User: The target is a response regulator from Rhodobacterales: MKDRAVLCLDDEVLVAIDMADMLSENGFSDVSTAFTLRSAAELLERKEIGLAILDVNLGHGETSFEIARRVEEAGGTVVFASGYGAAQLPEEFRGNTILSKPIHERALTAALDRLE

The starting design is a 93-residue minibinder: KLFDFLKKLRNSSKDKDVRFYLKDFERILRRFFRRLRRGRLPGFDNLSPEELFEAVRRHVRKFTKYLRERFGIEPDGDFARNFYEEFRELLRR

Computed backbone of the complex, before any changes:
Amino acid sequence: MKDRAVLCLDDEVLVAIDMADMLSENGFSDVSTAFTLRSAAELLERKEIGLAILDVNLGHGETSFEIARRVEEAGGTVVFASGYGAAQLPEEFRGNTILSKPIHERALTAALDRLE
Amino acid sequence: KLFDFLKKLRNSSKDKDVRFYLKDFERILRRFFRRLRRGRLPGFDNLSPEELFEAVRRHVRKFTKYLRERFGIEPDGDFARNFYEEFRELLRR
């Protein structure tokens, strides 16, 4: 699992860095970050992502759901992150894990352990 | 110092949600500067220093806008200046 490529997508760049750093410190060897839909889409064109940690809202009315679809269609796993307000997921993602920001290491590792 | 302002602002707030939000931002920021000082930013190997600076600047502007609009708090003008000066110094070659 920890050899799988990971994508951290969040338009709040310092949050994306924090998540990537947490994952790296927990043994994930291939962690990439993006902070726009465009850069995330470009990454997916050249890298197969096995685990994606995606902020639900990316600003300007944009959401991460299209990236989530692409990751799952390629066989990867998606975990969503939401800010202080509850985020509602579309029906297609109702079974996906949602973590509330701020995400601490314990919460992240517990969620990843459940995904096995 | 930059973090003294954040701590002072957090300690002066009676709103539990404001305190929590500011504490989390302080933690993230300390981690960021620590990694930048060491030259290691996991997952950001493909960004130029200028692209990174602009992304961080955008995040800080969003942070200050949120404080103003949600909580009625206007960050000290010295905070922003000190933040960008320290950040630029770490990015210079």
């Amino acid at each position: 699992m920890k050899d799988r490529a990971v994508l951290c997508l969040d338009d709040e760049v310092l949050v994306a860095i924090d998540m990537a750093d947490m994952l790296s410190e927990n043994g994930f060897s291939d962690v990439s970050t993006a902070f726009t839909l465009r850069s995330a889409a470009e990454l997916l064109e050249r890298k197969e992502i096995g685990l994606a940690i995606l902020d639900v809202n990316l600003g300007h009315g944009e959401t991460s759901f299209e990236i989530a679809r692409r990751v799952e269609e390629a066989g990867g796993t998606v975990v969503f992150a939401s800010g202080y307000g509850a985020a509602q997921l579309p029906e297609e993602f109702r079974g996906n894990t949602i973590l509330s920001k701020p995400i601490h290491e314990r919460a992240l590792t517990a969620a990843l352990d459940r995904l096995e | 110092k930059l973090f003294d302002f954040l701590k002072k602002l957090r300690n002066s707030s009676k709103d539990k949600d404001v305190r929590f939000y500011l504490k989390d931002f302080e933690r993230i920021l300390r981690r960021f500067f620590r990694r930048l000082r060491r030259g290691r930013l996991p997952g950001f190997d493909n960004l130029s220093p200028e692209e990174l600076f602009e992304a961080v600047r955008r995040h800080v502007r969003k942070f200050t806008k949120y404080l103003r609009e949600r909580f009625g708090i206007e960050p000290d003008g010295d905070f922003a200046r000190n933040f960008y000066e320290e950040f630029r110094e770490l990015l210079r070659r």

Where do they meet?

Advisor: The binder's second helix lies across the target's hydrophobic Leu14 and Ile17, its acidic Asp18, Asp21 and Glu25, and its loop residue Pro102. The following binder loop reaches target Thr33 and Phe35, while the third helix covers target Glu12 to Leu14. All structures and outcomes here are computed predictions, not laboratory measurements.

Each trial modifies the template, meaning the best design so far, and is compared with it. Residues belong to the binder unless assigned to the target.

User: Does putting histidine in place of Arg31 and serine in place of Gly43 leave the binder's affinity intact?

Advisor: No, predicted affinity drops sharply, and the template stays. Arg31, on the second helix, forms salt bridges with target Asp18, Asp21 and Glu25, while the backbone of loop residue Gly43 hydrogen-bonds to target Thr33. The variant cannot be placed reliably, and neither substitution can be blamed individually.

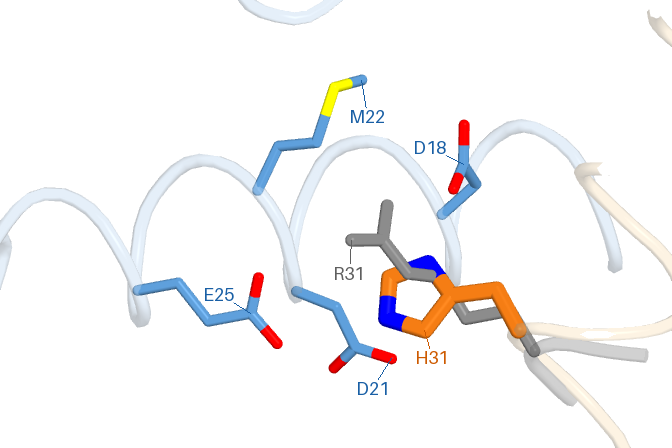
Histidine (orange) in place of Arg31 (gray), with target Asp18, Asp21, Met22 and Glu25 in blue. Dashes in these pictures mark polar contacts in a single prediction; the text follows the consensus of the predictions, so the two can differ.

User: How do phenylalanine in place of Tyr21, isoleucine in place of Asp24 and glutamate in place of Phe25 affect complex formation?

Advisor: Complex formation is predicted to be favoured, and this becomes the template. Along the second helix, Ile24 rests on target Pro102 as the aspartate does, plausibly suiting that nonpolar ring better. Position 21 leaves target Tyr84 and grazes Pro102, while position 25 gives up target Leu14. Arg27 gains contacts with target Met22, Ile103 and Glu105, though some polar contacts elsewhere disappear. The credit belongs to the combination.

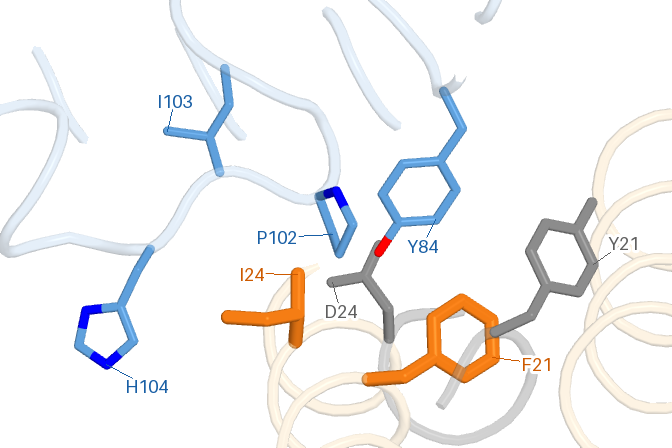
Isoleucine in place of Asp24 and phenylalanine in place of Tyr21, with target Tyr84, Pro102, Ile103 and His104.

User: Could valine in place of Phe44 give the binder a tighter hold?

Advisor: Yes, a tighter hold is predicted, and Val44 is kept. In the loop, phenylalanine touches target Val13, Ile17, Thr33 and Phe35, whereas valine retains only Phe35. A smaller side chain may let the loop settle more comfortably, but the contacts alone do not explain the gain.

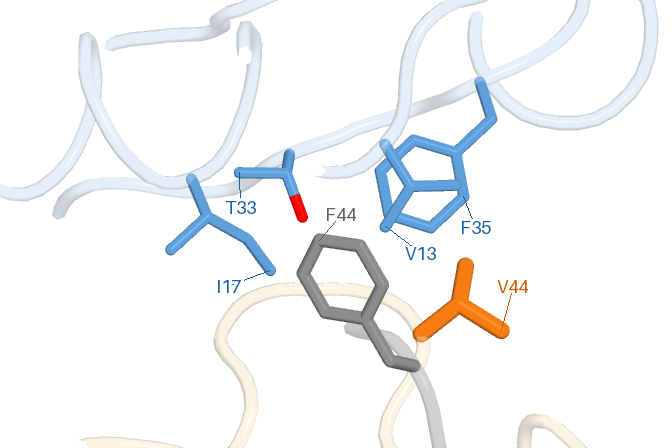
Valine in place of Phe44, with target Val13, Ile17, Thr33 and Phe35.

User: Does valine in place of Leu47 leave affinity intact?

Advisor: No, predicted affinity drops, so Leu47 stays. This loop leucine spans target Val13 and Phe35, but valine reaches only Phe35. Both side chains are hydrophobic, so the shorter reach probably matters, despite a new contact between Arg35 and target Ile17.

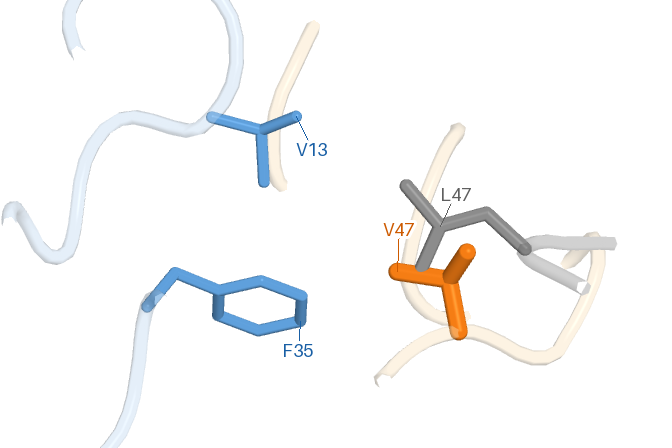
Valine in place of Leu47, with target Val13 and Phe35.

User: Predict the effect of phenylalanine in place of Ile28 on complex formation.

Advisor: Complex formation is predicted to be strongly disfavoured, and Ile28 remains. From the second helix, it nestles against target Leu14 and Asp18. The variant has no dependable bound arrangement, which suggests too little room there for an aromatic ring.

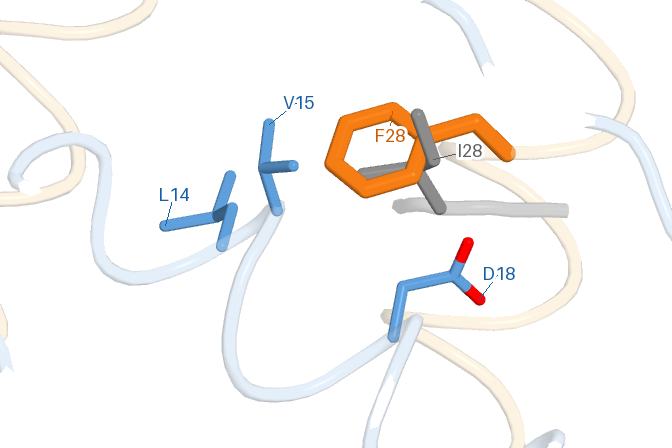
Phenylalanine in place of Ile28, with target Leu14, Val15 and Asp18.

User: Could serine in place of Gly43 and methionine in place of Phe83 tighten the hold?

Advisor: Yes, the modelled hold is tighter, and both enter the template. Gly43 only brushes target Thr33, whereas Ser43 lies against target Phe35. Its neighbours Pro42 and Val44 gain backbone-to-backbone hydrogen bonds with Thr33, in a target strand, and Val44 also meets target Ala34. Position 83, on the fourth helix, has no lasting target contact either way. The loop is thus the likelier source of the gain, although this trial does not isolate it.

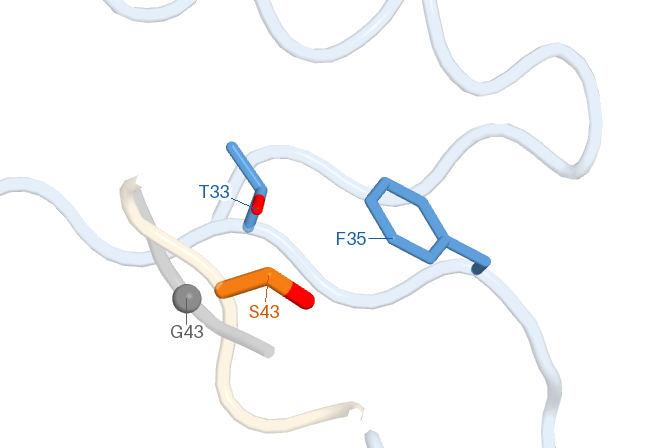
Serine in place of Gly43, with target Thr33 and Phe35.

User: Is affinity intact with tyrosine in place of Arg27 and arginine in place of Asp45?

Advisor: No, computed affinity falls steeply, leaving the template unchanged. Arg27, on the second helix, pairs with target Asp18, leans on target Met22 and Glu105, and hydrogen-bonds to the backbone of target Ile103. In the loop, Asp45 hydrogen-bonds to the target's Ser39 and Phe35 backbone. No trustworthy placement emerges for the variant. Losing either the positive charge at 27 or the hydrogen-bond acceptor at 45 could be responsible.

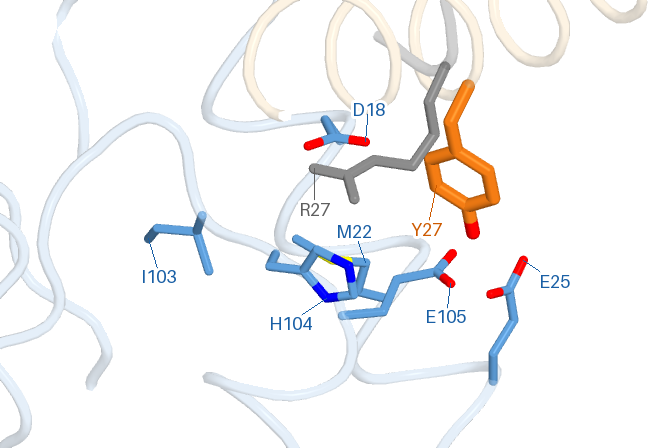
Tyrosine in place of Arg27, overlaid on the template's pose, with target Asp18, Met22, Ile103 and Glu105.

User: What happens to complex formation with glutamate in place of Arg27, tyrosine in place of Asp45 and histidine in place of Leu47?

Advisor: It is predicted to be heavily disfavoured, and none is kept. The variant's position is uncertain, so any cause is inferred. Glutamate would bring negative charge near target Asp18 and Glu105, tyrosine lacks Asp45's compact carboxylate, and histidine is more polar than the leucine facing target Val13 and Phe35.

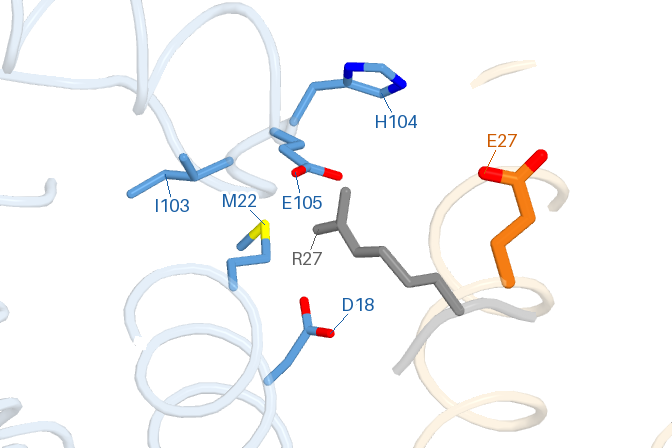
Glutamate in place of Arg27, with target Asp18, Met22, Ile103 and Glu105.

User: Could glutamate in place of Phe20, arginine in place of Lys23 and histidine in place of Arg31 give a tighter hold?

Advisor: Yes, the expected hold is tighter, and all three join the template's second helix. Glu20 keeps the contact with target His104 and adds a hydrogen bond to it, although it sits near the like-charged target Glu105. Arg23 forms a salt bridge with that glutamate, where lysine has no stable contact. His31 gives up arginine's salt bridges but hydrogen-bonds to target Asp18 and Glu25, and Arg34 now pairs with the latter.

The template now holds both His31 and Ser43, the pair that fares badly in the starting design, so their effect seems to depend on the surrounding sequence.

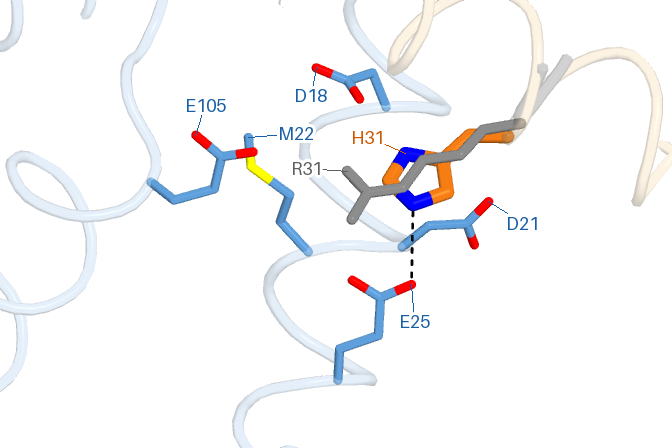
Histidine in place of Arg31, with target Asp18, Asp21, Met22, Glu25 and Glu105.

User: Do leucine in place of Phe21, asparagine in place of His31 and tyrosine in place of Arg34 leave affinity intact?

Advisor: No, predicted affinity is much lower, and the template stands. Leu21 still touches target Pro102. Asn31 hydrogen-bonds to target Asp18 and Asp21 but not Glu25, and Tyr34 loses the salt bridge to that same glutamate. Leaving this acid without those partners may contribute, as may the lost contacts of Arg35 with target Ile17 and Pro42 with target Phe35.

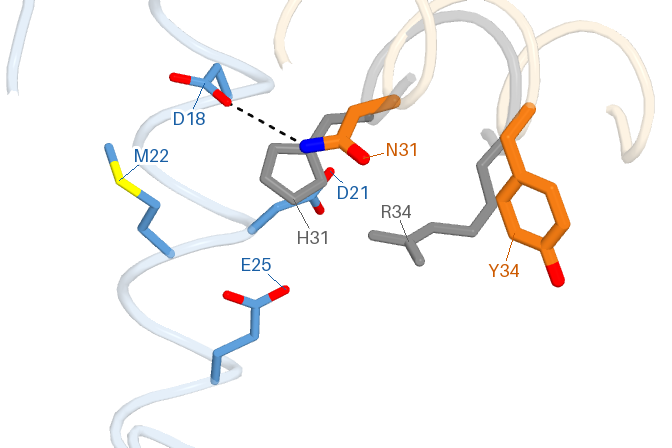
Asparagine in place of His31 and tyrosine in place of Arg34, with target Asp18, Asp21, Met22 and Glu25.

User: Predict complex formation with asparagine in place of Arg23, methionine in place of Arg27 and tyrosine in place of Asp45.

Advisor: It is predicted to be strongly disfavoured, so these are set aside. In the template, both arginines pair with target Glu105, Arg27 also pairs with target Asp18, and Asp45 ties the loop to target Phe35 and Ser39. The variant finds no convincing pose, perhaps because neutral side chains cannot replace those salt bridges, or because tyrosine disturbs the loop.

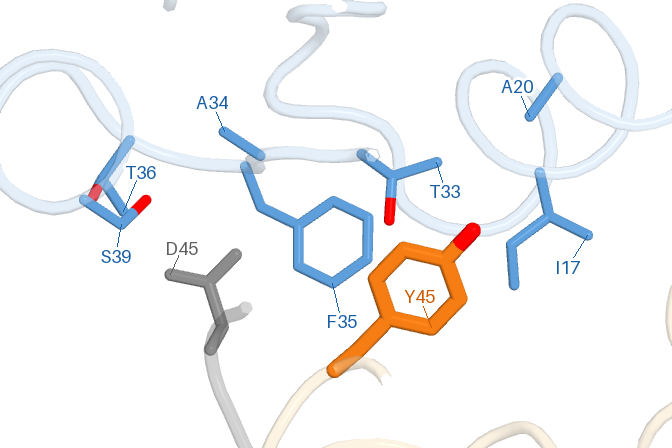
Tyrosine in place of Asp45, overlaid on the template's pose, with target Thr33, Phe35, Thr36 and Ser39.

User: Could tyrosine in place of Phe21, histidine in place of Arg27 and lysine in place of Arg35 tighten the hold?

Advisor: No, a far looser hold is predicted, and the template is retained. Tyr21 keeps target Pro102, and Lys35 keeps target Ile17 and Asp21. His27, however, only hydrogen-bonds to target Asp18, losing target Met22, Ile103 and Glu105. Arg23's salt bridge and His31's bond to target Asp18 also vanish. The shorter, largely neutral residue at 27 is the main suspect, though it is not tested alone.

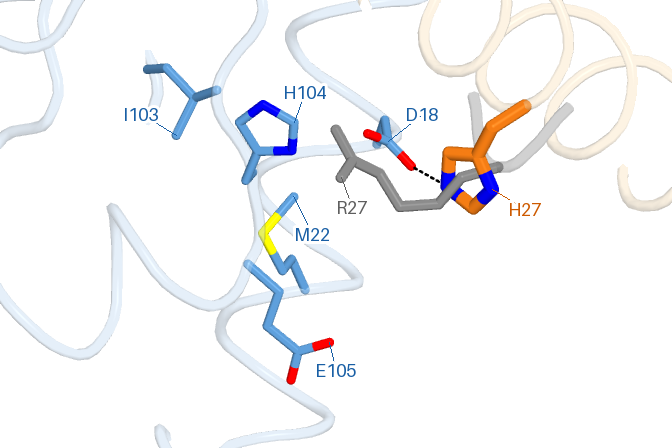
Histidine in place of Arg27, with target Asp18, Met22, Ile103 and Glu105.

User: Does affinity stay intact with arginine in place of each of Ile28, His31 and Glu69?

Advisor: No, modelled affinity drops greatly, and nothing carries forward. The variant's bound position is unresolved. Glu69, on the third helix, has no regular target contact, and earlier templates accommodate Arg31. Suspicion therefore falls on Arg28, which would crowd a long, charged side chain against target Leu14, at a spot where phenylalanine also fares badly.

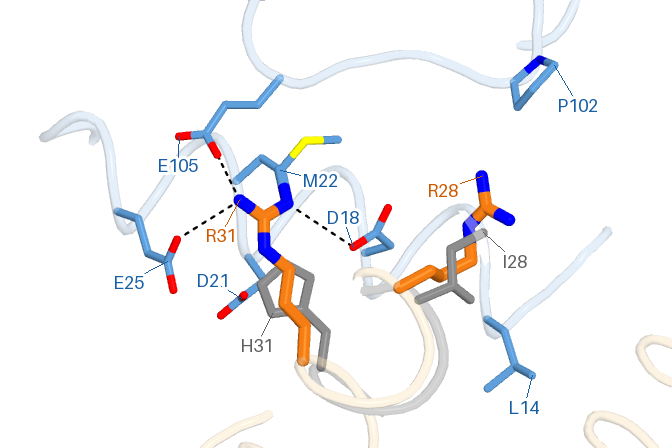
Arginine in place of His31 and Ile28, with target Leu14, Asp18, Asp21 and Glu25.

User: How do leucine in place of Pro75 and glutamine in place of Arg93 affect complex formation?

Advisor: Complex formation is predicted to be favoured, making this the template. Both positions lie in loops, with no persistent target contact before or after. Elsewhere, Pro42 and Val44 gain backbone hydrogen bonds to target Thr33, and Ser43 regains target Phe35, while some contacts with target Ile17 and Glu25 lapse. The effect appears indirect, and the contacts do not reveal its cause.

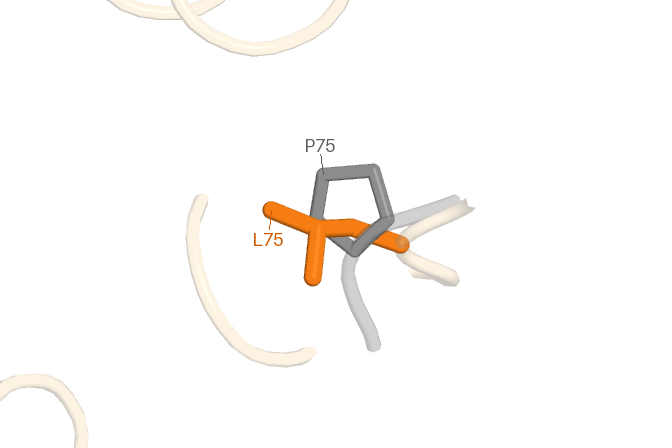
Leucine in place of Pro75, with no target residue near enough to show.

User: Could leucine in place of Arg27, methionine in place of Phe32 and leucine in place of Asp45 give a tighter hold?

Advisor: No, the computed hold is much looser, and the template stays. The binder shifts on the target. Leu27 meets target Pro102 instead of the acids, and Leu45 loses the aspartate's contacts. On the second helix, Met32 keeps target Leu14 but not Ile17, and Glu20 parts from target His104. Hydrophobic replacements seem unable to supply the polar links that orient the binder.

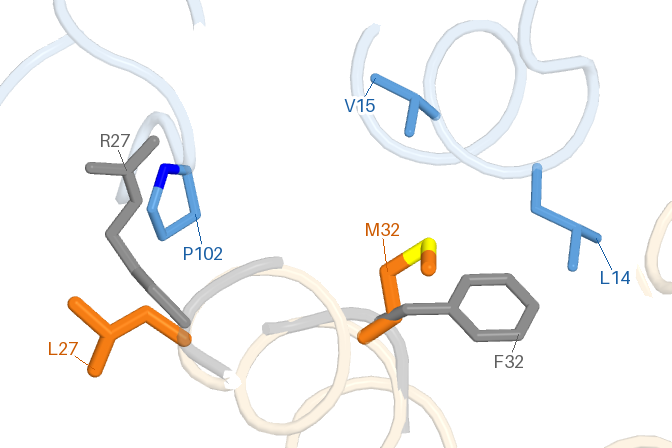
Leucine in place of Arg27 and methionine in place of Phe32, with the template overlaid on the new pose beside target Leu14, Val15 and Pro102.

User: Do glutamate in place of Asp17 and alanine in place of Val56 leave affinity intact?

Advisor: No, predicted affinity drops, and neither is adopted. With either residue, position 17 on the second helix has no consistent target contact, and position 56 on the third only skims target Leu14. Elsewhere, Phe21 loses target Pro102 and Arg58 loses target Asp11, while Arg34 and Arg35 regain contacts. Altered packing within the binder is possible, but the cause is unclear.

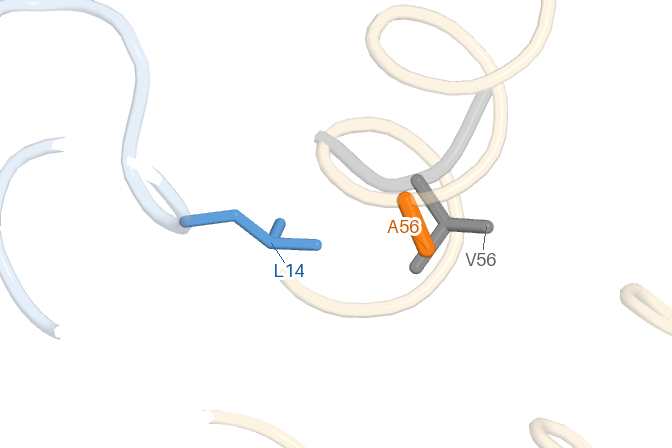
Alanine in place of Val56, with target Leu14.

User: Which design is best overall?

Advisor: The current template, which is predicted to bind far better than the start. It carries Glu20, Phe21, Arg23, Ile24, Glu25, His31, Ser43, Val44, Leu75, Met83 and Gln93.

Its sequence is: KLFDFLKKLRNSSKDKDVREFLRIEERILRHFFRRLRRGRLPSVDNLSPEELFEAVRRHVRKFTKYLRERFGIELDGDFARNMYEEFRELLRQ

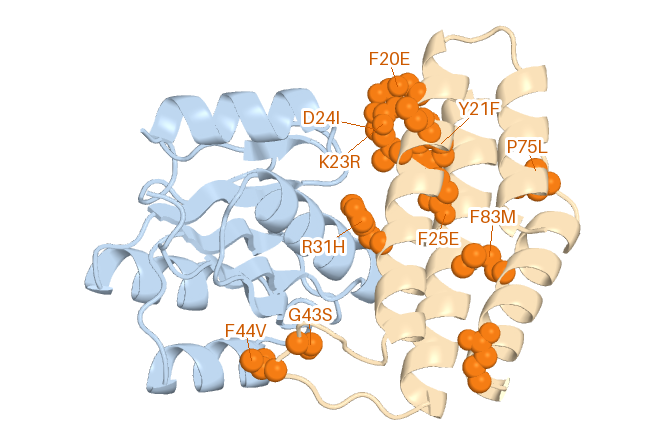
The final complex, with the target pale blue, the binder pale orange and side chains that differ from the start as orange spheres.

User: What does this target want from a binder?

Advisor: The predictions favour a helix that offers positive charges and hydrogen-bond donors to the target's acids. Arg27 spans target Asp18 and Glu105, supported by Arg23, His31 and Arg35. Alongside them, they favour well-fitted hydrophobic side chains: Ile28 and Phe32 over target Leu14, and Phe21 and Ile24 over target Pro102.

In the loop, they favour small Ser43 and Val44 along the target's Thr33 strand, Asp45 accepting hydrogen bonds from target Phe35 and Ser39, and Leu47 reaching target Val13. On the third helix, Arg58 and Lys62 pair with target Asp11 and Glu12.

They argue against extra bulk at 28, phenylalanine at 44 and a shorter side chain at 47. Every variant replacing Arg27 or Asp45 also fares far worse, though always alongside other substitutions, so keeping both is the cautious reading.